How can a small protein grip a surface where greasy side chains lie among charged groups and exposed backbone? Covering the grease is generally favourable, but any polar group cut off from water needs a new partner. That is the problem posed by this site on the molybdopterin synthase sulfur carrier subunit of jawed vertebrates, here faced by a helical minibinder of 63 residues.

Target sequence: HFPRCPGSRDRRDVSVLYFARSAELAGLRCETLSVPREITSLQLWEEIVKVHPRLAVIRDQVVFAVRQEYVLLGDQVLVLQPGDEVAIIPPISGG

Starting binder: PSKSSLSEDQYEAISYLIRIIKRQPENYNELKPYFISLAKNDPELYKELMSELEDIKKEILAR

All structures and effects on binding are a prediction model's presumably reasonable guesses, not measurements. Each mutant is compared with the baseline, the best design so far, and replacements are always in the binder.

Q: What is the effect of Asp9→Gln with Lys40→Arg on binding?

A: Neutral, as predicted, so the starting design stays. In the first helix, Asp9 forms a salt bridge with target Arg29. Gln9 still touches that arginine but hydrogen-bonds to the backbone of target Ala20, perhaps an even trade. Position 40, in the second helix, makes no lasting contact either way.

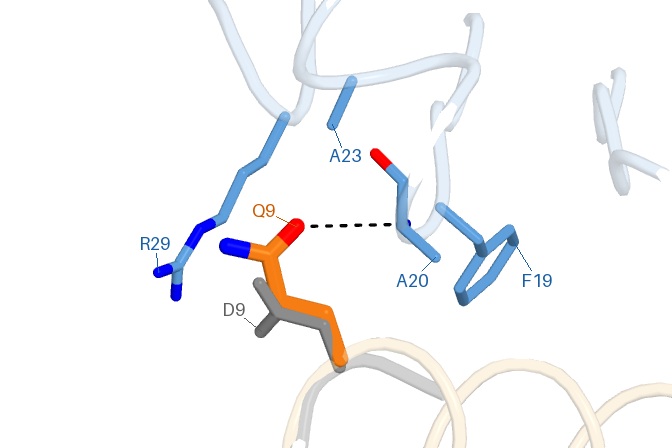
Asp9→Gln beside target Phe19, Ala20 and Arg29, with the old side chain gray, the new one orange and target residues blue. Here and below, any dashes link polar atoms that lie close in one sampled model; the text goes by what most predictions agree on, which may be fewer bonds.

Q: Does Tyr16→Ser with Glu30→Val help or hurt?

A: It is predicted to hurt. Tyr16, in the first helix, lies against target Phe19, Gln68, Ala87 and Ile89 and hydrogen-bonds to target Glu85, whereas Glu30 only grazes target Tyr70. The mutant cannot be placed reliably, so blaming the lost ring is only an inference.

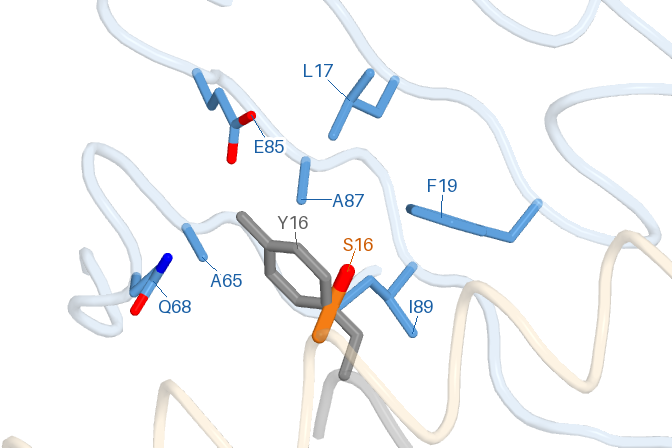
Tyr16→Ser among target Phe19, Gln68, Glu85 and Ile89.

Q: If you try Asn41→Lys, what outcome for binding do you anticipate?

A: Essentially no change is computed, and the baseline stands. This loop residue leaves target Ile92 and hydrogen-bonds to the backbone of target Gly94. Elsewhere, binder Gln10 meets target Ala20, while binder Arg23 loses its salt bridge to target Glu69. The gains and losses may cancel.

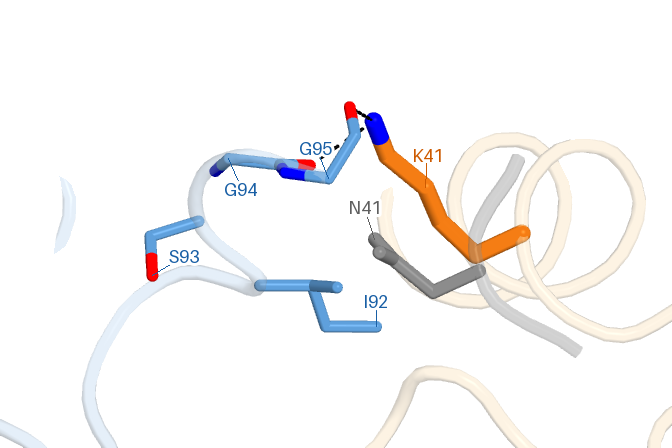
Asn41→Lys near target Ile92, Ser93 and Gly94.

Q: Does Asn27→Trp with Leu38→Tyr favour binding or disfavour it?

A: It favours predicted binding, and both replacements enter the baseline. In the loop between the helices, Trp27 keeps the contact with target Tyr70 and adds target Leu72. In the second helix, Leu38 touches only target Ile92, but Tyr38 also reaches the target's Ala20 and Ile89 and hydrogen-bonds to its Pro90 backbone. Binder Asp9 exchanges its salt bridge for contact with target Phe19 and a bond to the target's Ala20 backbone. The large rings plausibly cover more nonpolar surface, though neither can take sole credit.

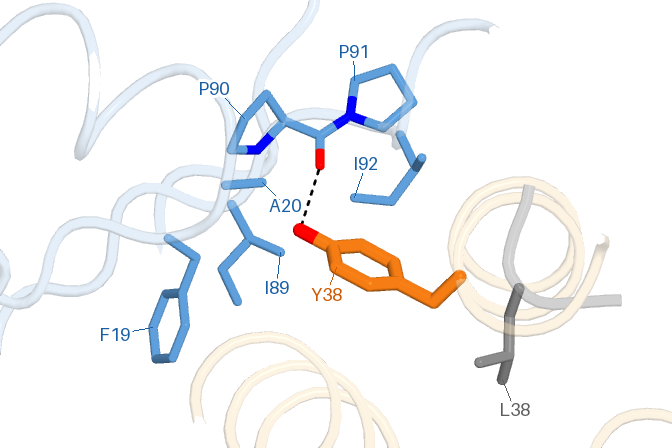
Leu38→Tyr near target Ala20, Ile89, Pro90 and Ile92, with the old binder laid onto the new pose.

Q: Is Asp9→Asn an upgrade over the baseline?

A: Yes, it is a predicted upgrade, and it is carried forward. Asn9 keeps the hydrogen bond to the target's Ala20 backbone, adds one to its Tyr18 backbone and rests against its Arg29. An amide both donates and accepts hydrogen bonds, which probably suits exposed backbone better than a carboxylate that only accepts. Meanwhile, binder Gln10 gains target Ile92, and binder Arg19 leaves target Gln68.

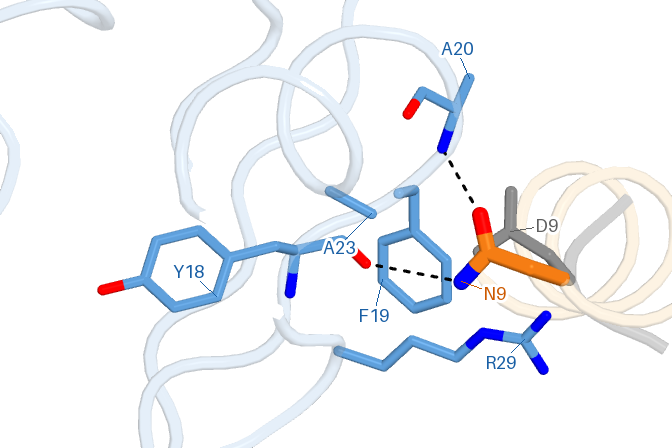
Asp9→Asn beside target Tyr18, Phe19, Ala20 and Arg29.

Q: How does Ile20→Met with Tyr38→Trp affect binding?

A: Negatively, and by a large predicted margin. Ile20, in the first helix, nestles against target Ala65, Gln68, Glu69 and Tyr70, while Tyr38 bonds to the target's Pro90 backbone. Methionine is more flexible, and tryptophan is bulkier and lacks the hydroxyl. Either might spoil the fit, but there is no trustworthy model of this complex to inspect.

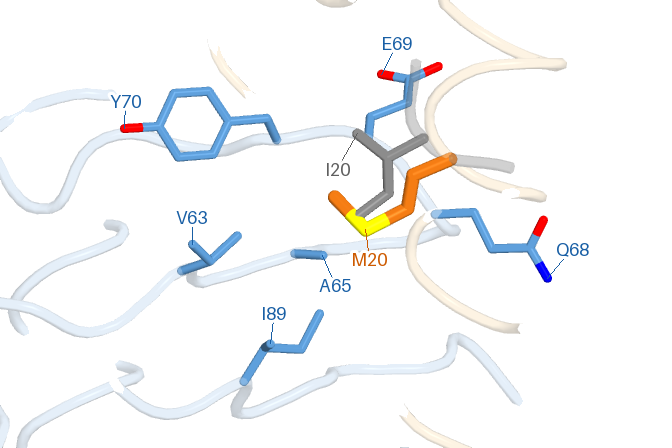
Ile20→Met among target Ala65, Gln68, Glu69 and Tyr70.

Q: Does Gln24→Ala with Trp27→Tyr help or hurt?

A: It hurts modelled binding. The loop residue Gln24 lies along target Glu69 and Tyr70 and hydrogen-bonds to the latter's backbone, all of which alanine gives up. Tyr27 retains target Tyr70 but not Leu72. Both side chains seem to lose useful reach, although their shares cannot be separated.

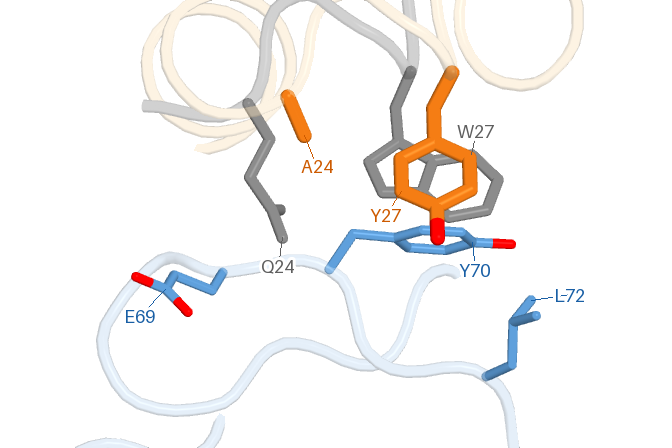
Trp27→Tyr and Gln24→Ala beside target Glu69, Tyr70 and Leu72.

Q: What would you anticipate from Tyr34→Arg?

A: A steep decline in predicted binding. From the second helix, Tyr34 spans target Gln61, Val62, Val63, Pro90 and Pro91. Arginine preserves the hydrogen bond to the target's Gln61 backbone but otherwise rests only on its Val63, and binder Ser37 loses its bond to the target's Ile92 backbone. The broad ring appears to supply something that the hydrogen bond alone cannot.

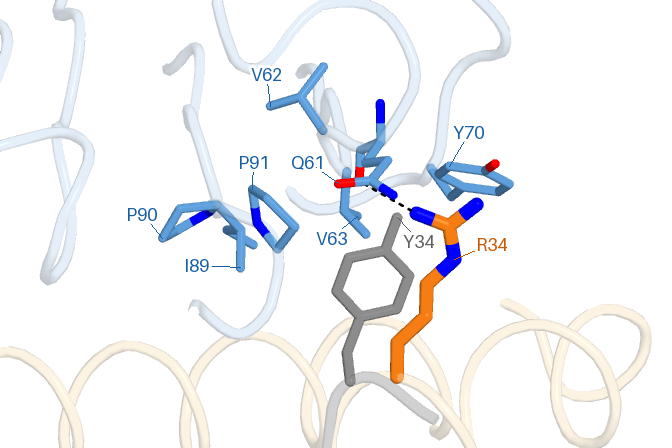
Tyr34→Arg among target Gln61, Val63, Pro90 and Pro91.

Q: Does Gln24→Lys favour binding or disfavour it?

A: It disfavours binding in the prediction. A positive charge near target Glu69 looks attractive, yet Lys24 hardly brushes it, and the hydrogen bond to the target's Tyr70 backbone disappears. Binder Ile20 also loses touch with target Glu69. A well-placed amide seems worth more here than a nearby opposite charge.

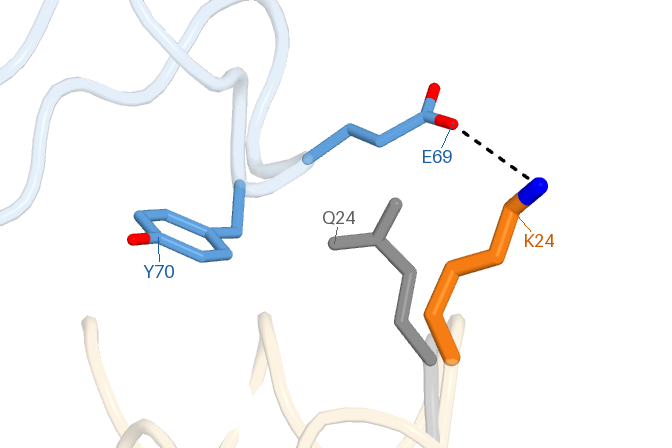
Gln24→Lys next to target Glu69 and Tyr70.

Q: Is Tyr16→Val with Ser37→Ile an upgrade over the baseline?

A: No, it is a large predicted downgrade. Val16 holds on to target Phe19 and Ile89 but loses the target's Leu17, Gln68, Glu85 and Ala87. In the second helix, Ile37 still touches target Pro91 and Ile92, without serine's hydrogen bond to the backbone there. Each replacement removes a hydroxyl, suggesting that nonpolar contact alone serves this surface poorly.

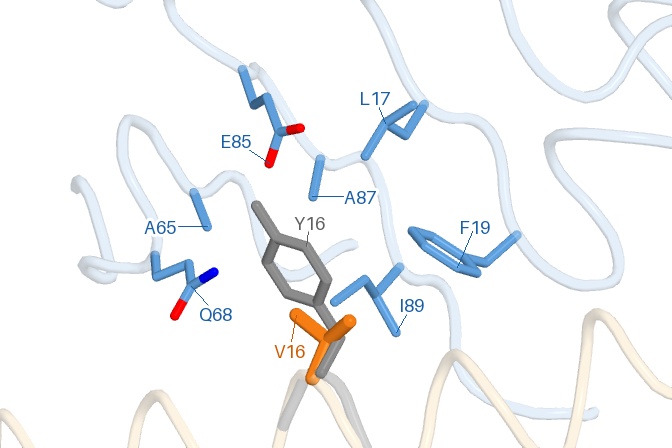
Tyr16→Val among target Leu17, Phe19, Glu85 and Ile89.

Q: What is the effect of Glu30→Asn with Phe35→Leu?

A: Positive, by prediction, and both join the baseline. Both sit in the second helix. Asn30 gives up glutamate's contact and hydrogen bond with target Tyr70, neither residue at 35 steadily touches the target, and binder Glu12 slips away from target Phe19. The contacts do not explain this gain.

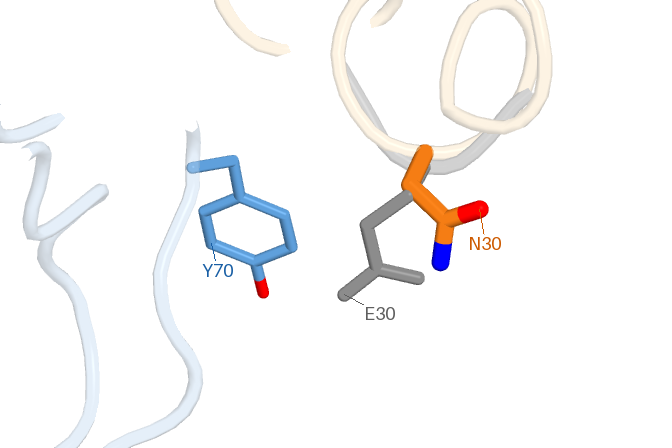
Glu30→Asn near target Tyr70.

Q: Does Ala13→Val with Ser37→Leu help or hurt?

A: It is expected to hurt badly. Val13, in the first helix, touches target Phe19 as alanine does, but nearby binder Asn9 loses its bonds to the target's Tyr18 and Ala20 backbone. Leu37 loses target Pro91 and the bond to the target's Ile92 backbone. Although binder Arg23 gains a hydrogen bond to target Gln68, extra bulk at either replaced position may prevent a close approach.

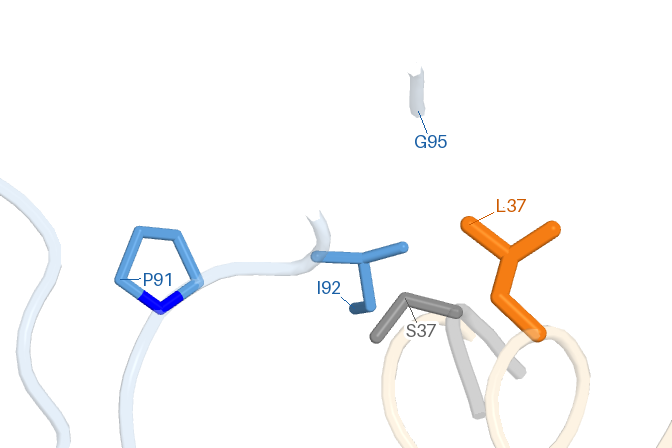
Ser37→Leu beside target Pro91, Ile92 and Gly95.

Q: If you try Leu31→Val with Tyr38→Phe, what do you anticipate?

A: A decline in computed binding. In the second helix, the shorter Val31 no longer reaches target Val63. Phe38 still covers target Ala20, Ile89 and Ile92, but loses target Pro91 and, lacking a hydroxyl, the bond to the target's Pro90 backbone. Either replacement could be responsible.

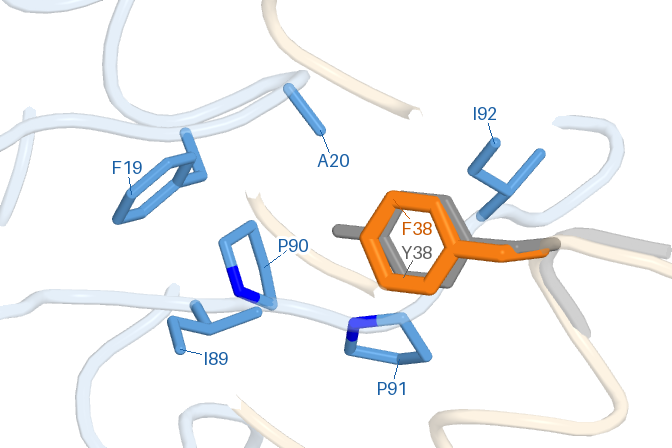
Tyr38→Phe among target Ala20, Ile89, Pro90 and Ile92.

Q: Does Asn9→Gln with Tyr38→Leu favour binding or disfavour it?

A: It strongly disfavours predicted binding. Gln9, longer by a methylene, touches target Ala20 without asparagine's backbone hydrogen bonds, and Leu38 has no persistent partner. Binder Tyr34 shifts its backbone bond from target Gln61 to Ile89. A new salt bridge between binder Glu12 and target Arg29 apparently fails to compensate.

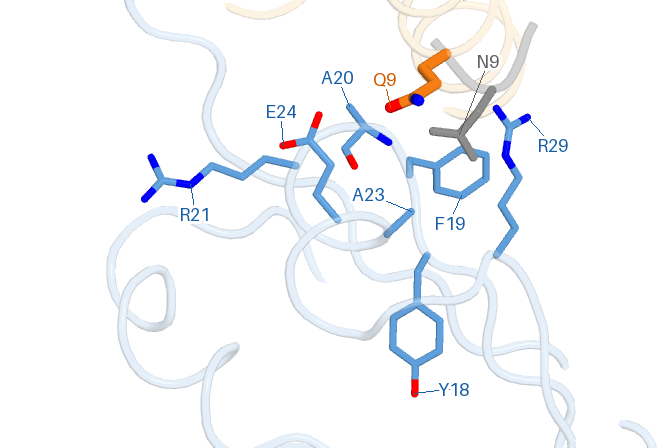
Asn9→Gln near target Tyr18, Phe19, Ala20 and Arg29.

Q: Is Glu12→Asn with Leu35→Phe an upgrade over the baseline?

A: No, it is modelled as a downgrade. Position 12, in the first helix, only skims target Phe19 either way, and position 35 stays off the interface, so the contacts offer no explanation. Leu35 belongs to the better design in both comparisons with phenylalanine, hinting at an effect within the binder, but neither comparison isolates it.

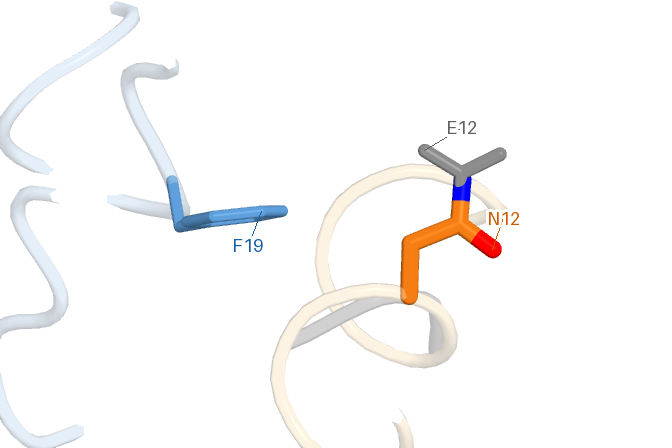
Glu12→Asn beside target Phe19.

Q: What is the effect of Ala13→Ile with Tyr38→Lys?

A: Negative, and the predicted loss is large. Ala13 sits against target Phe19, where isoleucine may be too big, while lysine would put a charge where Tyr38 covers target Ile89, Pro91 and Ile92. These remain guesses, since the mutant's position on the target is uncertain.

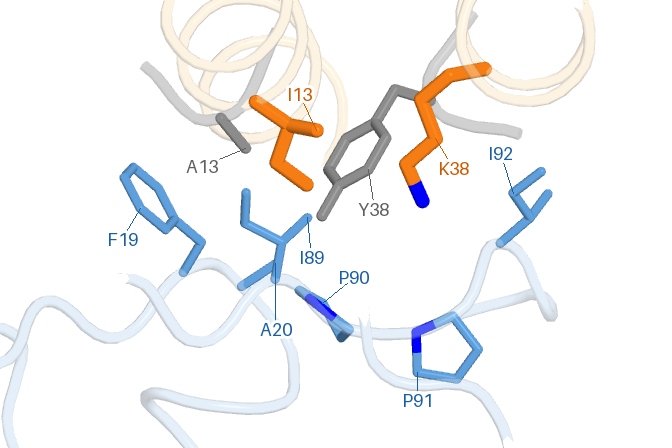
Tyr38→Lys and Ala13→Ile near target Phe19, Ile89, Pro90 and Ile92.

Q: Does Asn9→Tyr with Leu31→Phe help or hurt?

A: It hurts greatly, the prediction says. Tyr9 leans on target Ala20 and Arg29 but forfeits the backbone hydrogen bonds. Phe31 keeps target Val63 and adds target Tyr70, yet binder Tyr34 loses target Val62 and Pro90, and binder Ser37 loses its backbone bond. The new rings may make their contacts at their neighbours' expense.

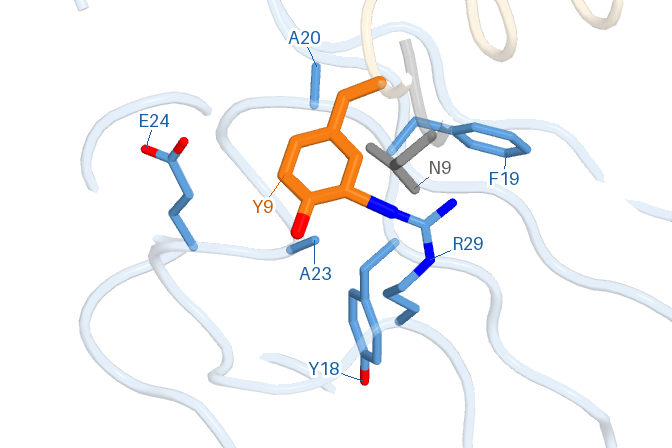
Asn9→Tyr beside target Tyr18, Ala20 and Arg29.

Q: What outcome would you anticipate from Lys32→Glu?

A: Essentially no change in predicted binding, so the baseline keeps Lys32. Neither side chain at this second-helix position engages the target, which probably explains why reversing the charge matters little. Binder Arg23 gains a hydrogen bond to target Gln68 without evident benefit.

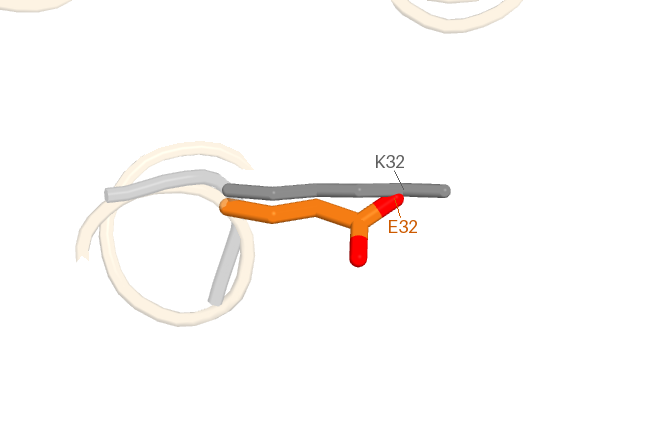
Lys32→Glu, with no target residue close enough to be drawn.

The best design overall carries Asp9→Asn, Asn27→Trp, Glu30→Asn, Phe35→Leu and Leu38→Tyr. Its predicted binding is far better than the starting design's, and its interface is modelled with confidence.

Final binder: PSKSSLSENQYEAISYLIRIIKRQPEWYNNLKPYLISYAKNDPELYKELMSELEDIKKEILAR

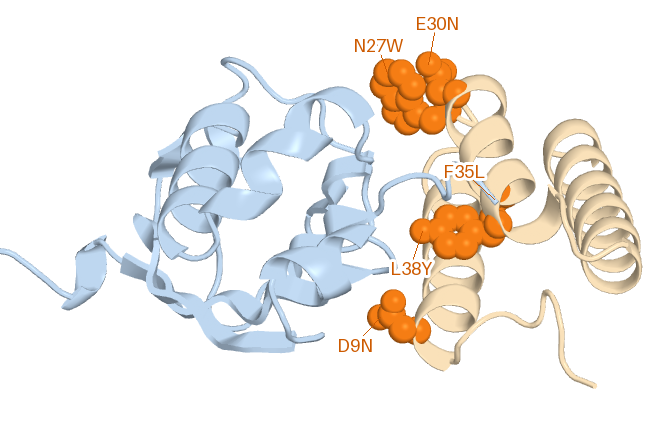
The whole final complex, with the target pale blue, the binder pale orange and side chains that differ from the start as orange spheres.

What this target wants, as far as the predictions go, is broad aromatic cover combined with precisely placed hydrogen bonds. They favour binder Tyr16 across the target's strands at Phe19, Glu85 and Ile89, and binder Tyr34 and Tyr38 around the target's Pro90 and Pro91. The preferred design also lays Trp27 over target Tyr70 and Leu72, with its aliphatic Leu17, Ile20 and Leu31 filling in around target Val63 and Tyr70.

Where the target offers backbone, the predictions favour neutral polar side chains of suitable length: Asn9 for target Tyr18 and Ala20, Gln24 for target Tyr70, and Ser37 for target Ile92. They disfavour trading binder Gln24 or Tyr34 for a long, positively charged side chain. With less certainty, because the replacements come in pairs, they also argue for keeping Leu35, and against enlarging binder positions 9, 13 and 37 or giving up the tyrosines at 16 and 38.